# Mutating a minibinder against a MurNAc-LAA domain

The target was a MurNAc-LAA domain-containing protein from Chloroflexota.

Target sequence: MGIIAGHWQSDSGAICDDGLQEVDVNLQIAQATVELLRAQGYRAELLAEFDPALDGYVAAALVSVHCDSCVADLSGFKVARLTDSAVPETEDRLVDALYQAYEVETGLAPHPNTITNDMRQYHAFRRIAPATPGAIIECGFLGGDRLMLTHQQDRVARGIAEGIIAFLSPE

Starting minibinder: SELERYLIRMAGDPEDQELVRRLFRASGDLVEGDPEVEEILREGFYPFMKFLRNARHKSPEALREAFRQFLERRLAQ

All structures here were predicted, and every change in binding was computed from those modelled interfaces rather than measured.

## Candidate 1: R73L

With R73L in place, predicted binding rose sharply over the starting design. In the binder's fifth helix, R73 had only grazed S10 and S12 on a target loop. The leucine settled against the residue between them, D11, and the binder's neighbouring R74 gained a hydrogen bond to target S10.

Giving up an arginine near an aspartate might seem costly, but this one had formed no salt bridge. A compact, helix-friendly leucine probably fitted the loop better and may have left R74 room to reach its new partner. R73L was carried forward, making this design the parent for the next mutation.

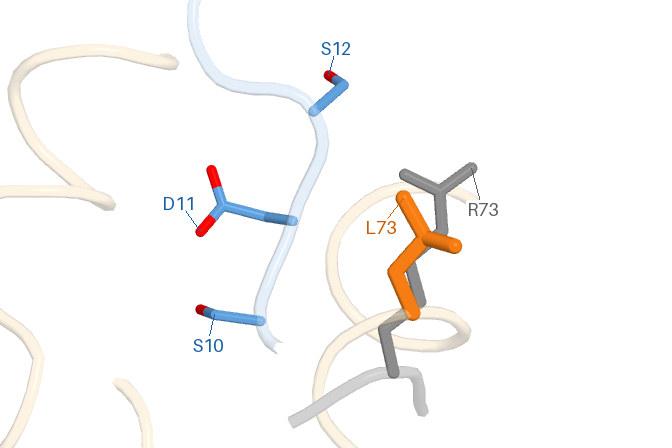
R73L beside target S10, D11 and S12, with the old side chain in gray, the new one in orange and target residues in blue. Throughout, dashed lines are the polar contacts of just the one model drawn; the discussion ignores those that don't recur across predictions.

## Candidate 2: Y46W

The call for Y46W was that predicted binding was far down on the parent. Y46, in the binder's fourth helix, had nestled among target H66, D118, M119, Y122 and I136, hydrogen bonding to H66 and E138 on the target's strands. With tryptophan there, the binder could not be placed reliably on the target.

Tryptophan is aromatic too, but it is bulkier and lacks tyrosine's hydroxyl. It probably could not fit the same pocket while satisfying the same polar groups. The parent kept its tyrosine.

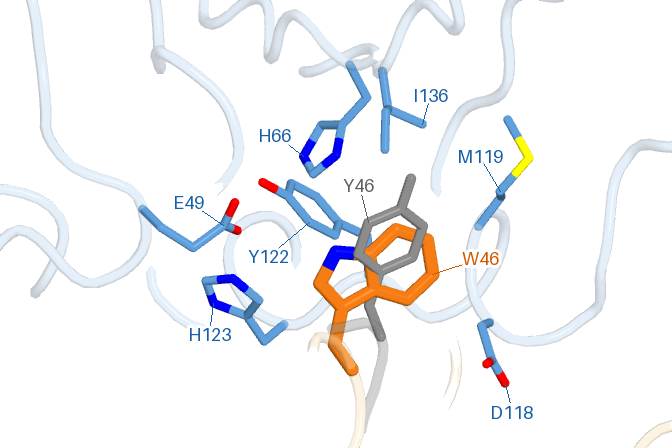
Y46W with target residues including H66, D118, M119, Y122 and I136.

## Candidate 3: R53N

Against the parent, R53N was predicted to lose heavily on binding. R53, also in the fourth helix, had rested against target T116 and formed a salt bridge with target D118. The asparagine variant gave no trustworthy complex from which to read new contacts.

Asparagine can hydrogen bond, but it is neutral and much shorter than arginine. Losing both the charge and the reach needed to pair with that aspartate was the likely cost, and the mutation was dropped.

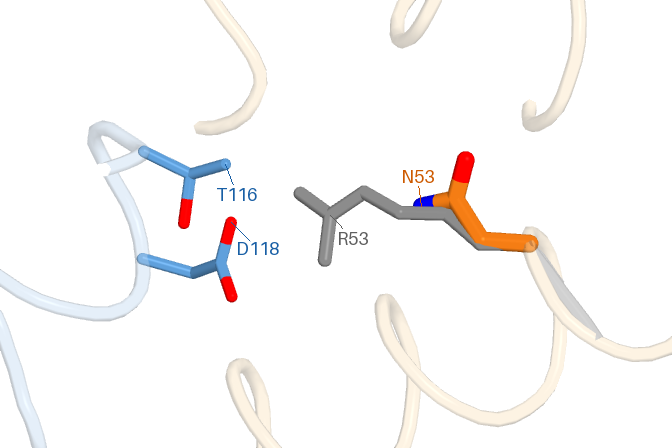
R53N overlaid on the parent's pose, beside target T116 and D118.

## Candidate 4: K50E

For binding to the target, K50E was predicted to be strongly detrimental. The binder's K50 sat between Y46 and R53 on the same face of the fourth helix. It had formed salt bridges with target E22 and E138, donated a hydrogen bond to the backbone of target C67, and lain against target H7. The variant's position on the target was uncertain.

In the parent's arrangement, glutamate would point a negative charge toward acidic partners and have no hydrogen to donate to the backbone. Attraction had plausibly turned into repulsion. The lysine stayed.

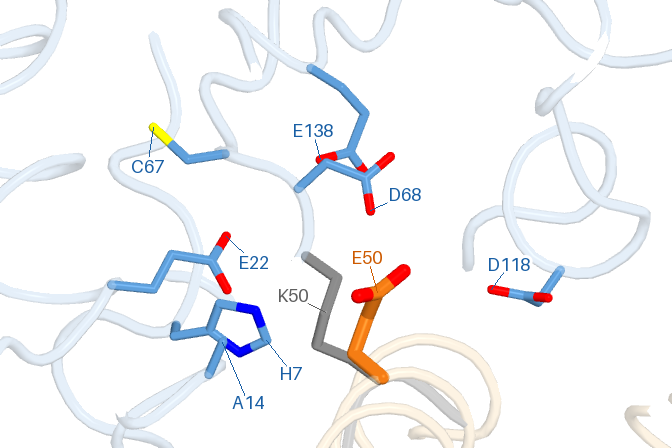
K50E overlaid on the parent's pose, with target residues including H7, E22, C67 and E138.

## Candidate 5: K50R

With K50R in place, computed binding fell steeply. Arginine preserved the positive charge that had paired with target E22 and E138, yet no convincing bound arrangement emerged.

Taken with K50E, this suggested that the site cared about shape as well as charge. Lysine ends in a small ammonium group that can sit among closely spaced acceptors, whereas arginine's broad, flat tip needs more room and different hydrogen bond angles. The parent was unchanged.

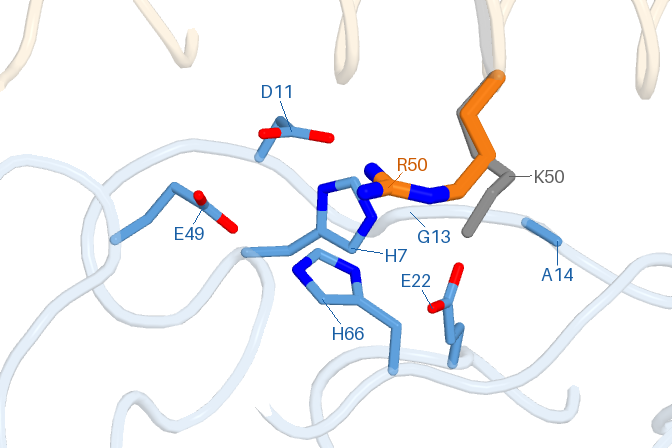
K50R overlaid on the parent's pose, with target residues including H7, G13, E22 and H66.

## Candidate 6: Y46L

For Y46L, the prediction was a large drop in binding. Leucine offered a hydrophobic side chain where tyrosine had met target M119, Y122 and I136, but the modelled binder found no dependable position.

Leucine lacks the flat ring and cannot make tyrosine's side-chain hydrogen bonds to target H66 and E138. Hydrophobic character alone was apparently insufficient for this partly polar pocket, and Y46L was set aside.

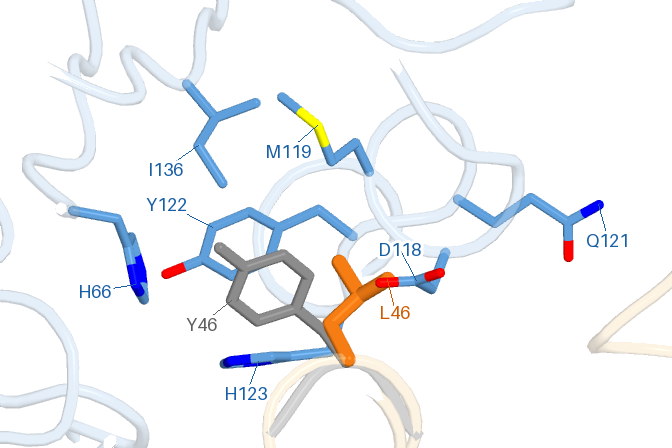
Y46L overlaid on the parent's pose, with target residues including H66, M119, Y122 and I136.

## Candidate 7: R53S

Compared with the parent, R53S was expected to lose on binding by a wide margin. Arginine's contacts with target T116 and D118 gave way to a complex too uncertain to interpret.

Serine is even shorter than asparagine and likewise uncharged, and both favor helices less than arginine does. The results at this position were consistent with a need for a long, positive side chain, although they could not separate length from charge. R53 was retained.

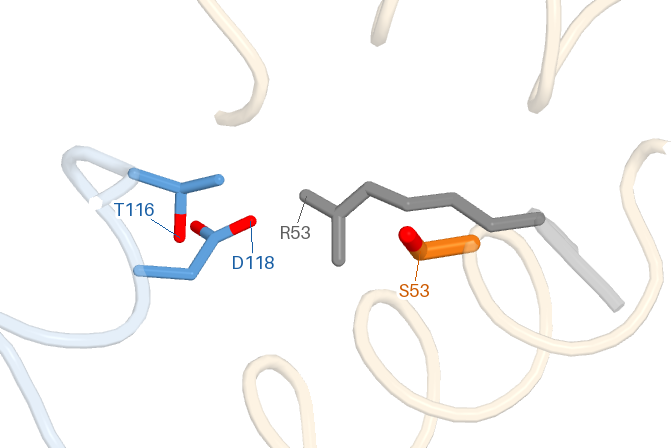
R53S beside target T116 and D118.

## Candidate 8: F45Y

For modelled binding, F45Y was highly detrimental. In the binder's fourth helix, F45 had leaned against target D118, and the tyrosine did the same, so the contacts did not explain the loss.

The only chemical addition was a hydroxyl. It may have been shielded from water without gaining a partner, or disturbed the binder's own packing, but both ideas were speculative. The parent kept phenylalanine.

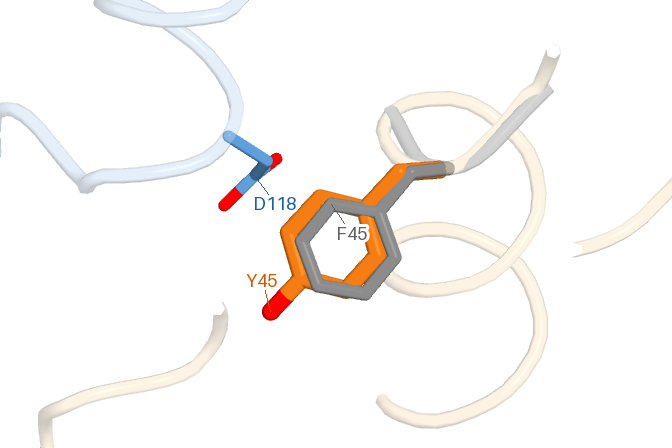
F45Y beside target D118.

## Candidate 9: A11Y

Once A11Y was in place, predicted binding fell far below the parent's. A11, in the binder's first helix, had only brushed target N117. With tyrosine there, no reliable docking arrangement was found.

A light contact does not always mean there is space to fill. The large ring may have crowded the target around N117 or pushed against the binder's other helices. The mutation was discarded.

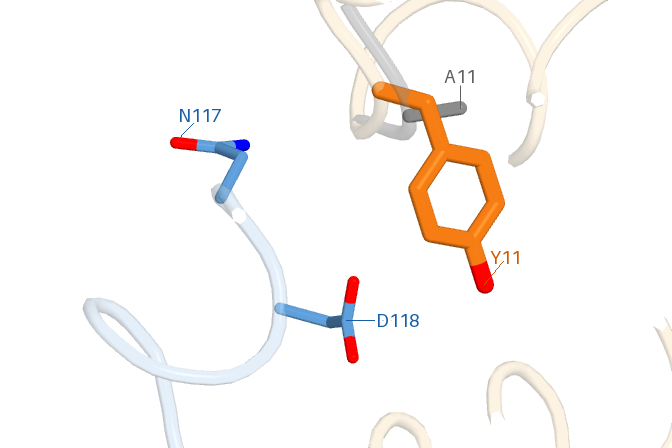
A11Y overlaid on the parent's pose, beside target N117 and D118.

## Candidate 10: P47H

The computed verdict on P47H was that binding was down sharply. P47, in the fourth helix, had sat against target F50. Histidine kept that contact and added one with target E49, but the interface suffered elsewhere. Binder K50 lost its packing against target H7, binder N54 lost its hydrogen bond to the backbone of target I15, and binder F70 no longer rested on target D11.

The larger side chain probably nudged the binder out of position, so that a local gain cost contacts across the site. Proline's compact ring seemed the better match for the target's phenylalanine, and it stayed.

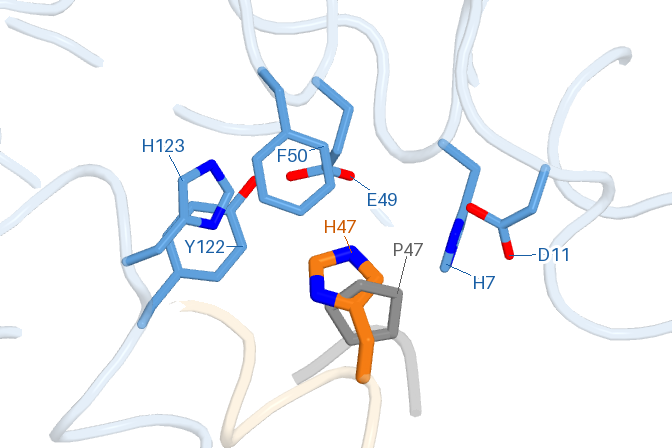
P47H with target residues including H7, D11, E49 and F50.

## Candidate 11: F70K

Set against the parent, F70K lost a great deal of predicted binding. F70, in the fifth helix, had lain against target D11, while the lysine variant could not be positioned with any certainty.

A lysine near an aspartate could in principle form a salt bridge, but exposed charge pairs often gain little over their interactions with water. The aromatic ring may have mattered more, either as a surface for the target loop or as support for the binder's fold. F70K was not kept.

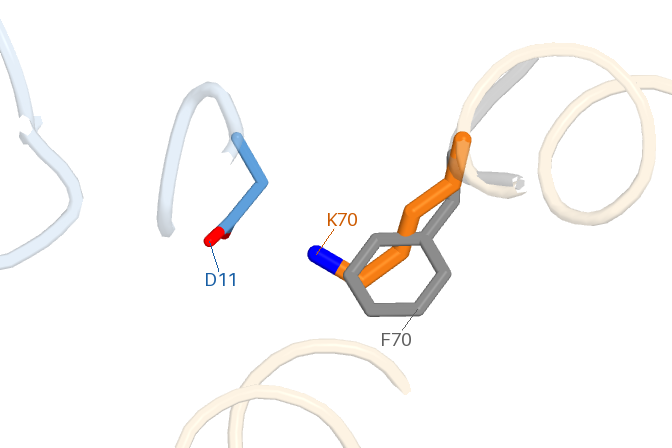
F70K overlaid on the parent's pose, beside target D11.

## Candidate 12: Y46E

For binding to the target, Y46E was computed to be severely detrimental. It removed the ring that had fitted against target H66, M119, Y122 and I136, and left no credible model of the complex.

Glutamate would also bring a negative charge close to target D118 and E138. Lost packing and hydrogen bonding, compounded by repulsion, were the likely explanation. Y46 again remained in the parent.

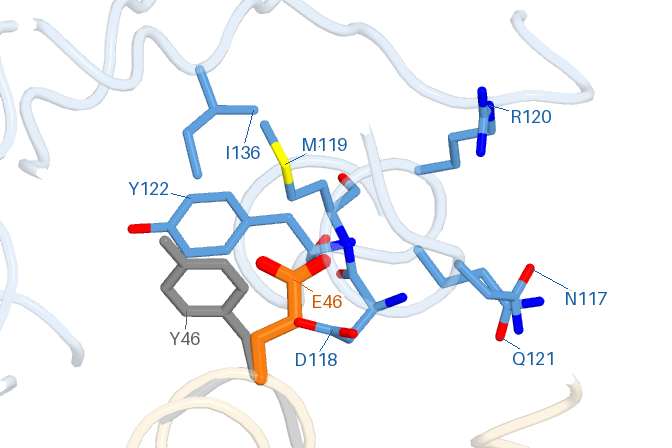
Y46E overlaid on the parent's pose, with target residues including D118, M119, Y122 and I136.

## Candidate 13: Y46V

With Y46V, expected binding dropped steeply. As with the other replacements for this tyrosine, the binder's placement was unresolved.

Valine is short, has no polar tip to offer target H66 and E138, and branches close to the backbone in a way that helices disfavor. Larger aromatic, aliphatic and acidic replacements had now all fared badly, suggesting that the pocket depended on tyrosine's particular combination of ring, length and hydroxyl. The parent stood.

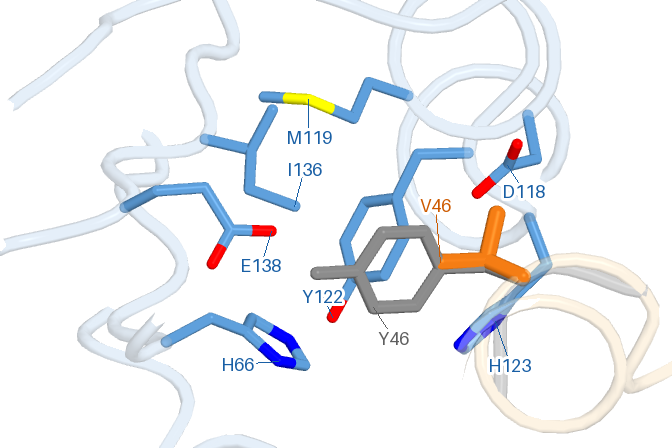
Y46V with target residues including H66, M119, Y122, I136 and E138.

## Candidate 14: D16Y

The call on D16Y was much weaker predicted binding. D16, in the binder's second helix, had sat close to the like charge of target D118. Removing that apparent repulsion might have helped, but the tyrosine variant had no well-defined binding mode.

The contacts offered no explanation. Aspartate may have stabilized the binder itself, or tyrosine may have been too bulky, and a single substitution could not distinguish the two. D16 was kept.

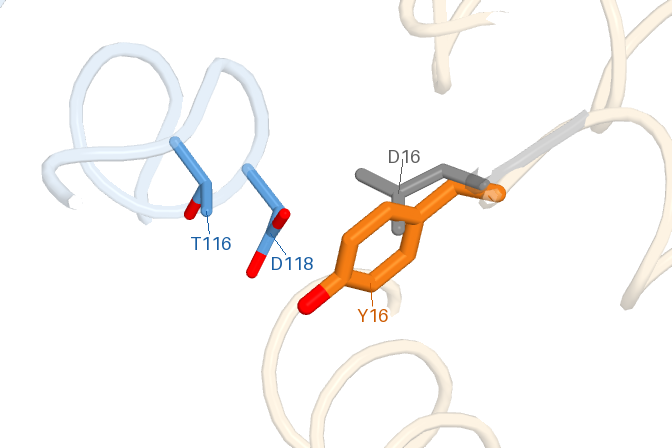
D16Y overlaid on the parent's pose, beside target T116 and D118.

## Candidate 15: F70W

Against the parent, F70W was predicted to win on binding. In the fifth helix, phenylalanine had rested against target D11, whereas tryptophan only skimmed it, so closer contact at this position did not account for the gain.

Alongside the loss with lysine, the result suggested a preference for an aromatic side chain here. The larger ring may have helped seat the fifth helix within the binder, benefiting the interface indirectly. F70W was carried forward.

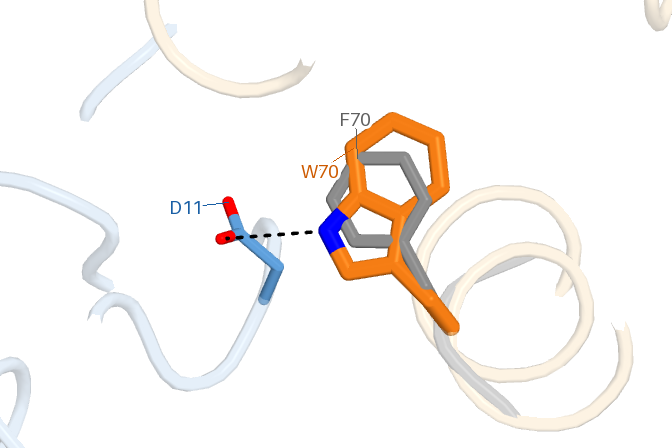
F70W beside target D11.

## The final design: R73L and F70W

The best design combined R73L and F70W. Its predicted binding was far better than the starting design's, and its interface was modelled with confidence.

Final sequence: SELERYLIRMAGDPEDQELVRRLFRASGDLVEGDPEVEEILREGFYPFMKFLRNARHKSPEALREAFRQWLELRLAQ

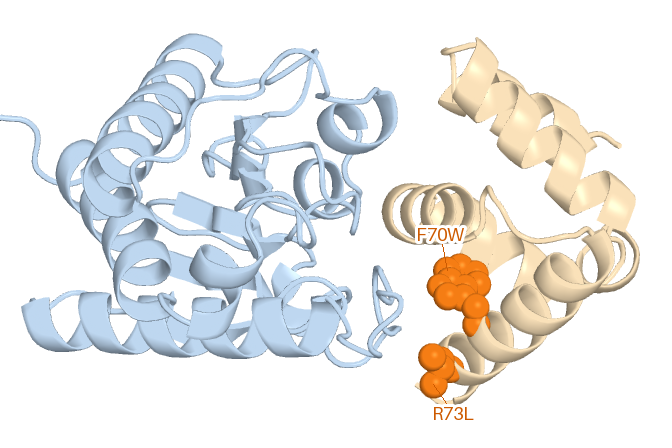
The whole final complex, with the target in pale blue, the binder in pale orange and the side chains changed by R73L and F70W as orange spheres.

## What this target wants from a binder

The predictions favored an interface built on the binder's fourth helix. Position 46 needed tyrosine to fill the pocket and hydrogen bond to target H66 and E138. Position 50 needed lysine for target E22 and E138, and position 53 did best with arginine reaching target D118. Phenylalanine at 45 and compact proline at 47 were also preferred. Binder M49, against target D118, and binder N54, against target A14 and I15, supported this face but were never varied.

Gains came from the fifth helix, where the predictions favored leucine at 73 and tryptophan at 70. Neither was a main contact in the final complex, so their benefit may have been indirect. That end of the binder met the target through R74, which engaged target S10 and F50, and the terminal Q77, which lay against target Q9 and S10.

The predictions argued against replacing binder Y46, K50 or F45 even with close chemical relatives, shortening and neutralizing R53, adding bulky rings at 11, 16 or 47, and putting lysine at 70. They favored keeping the central tyrosine and salt bridges intact while tuning hydrophobic side chains at the edge of the interface.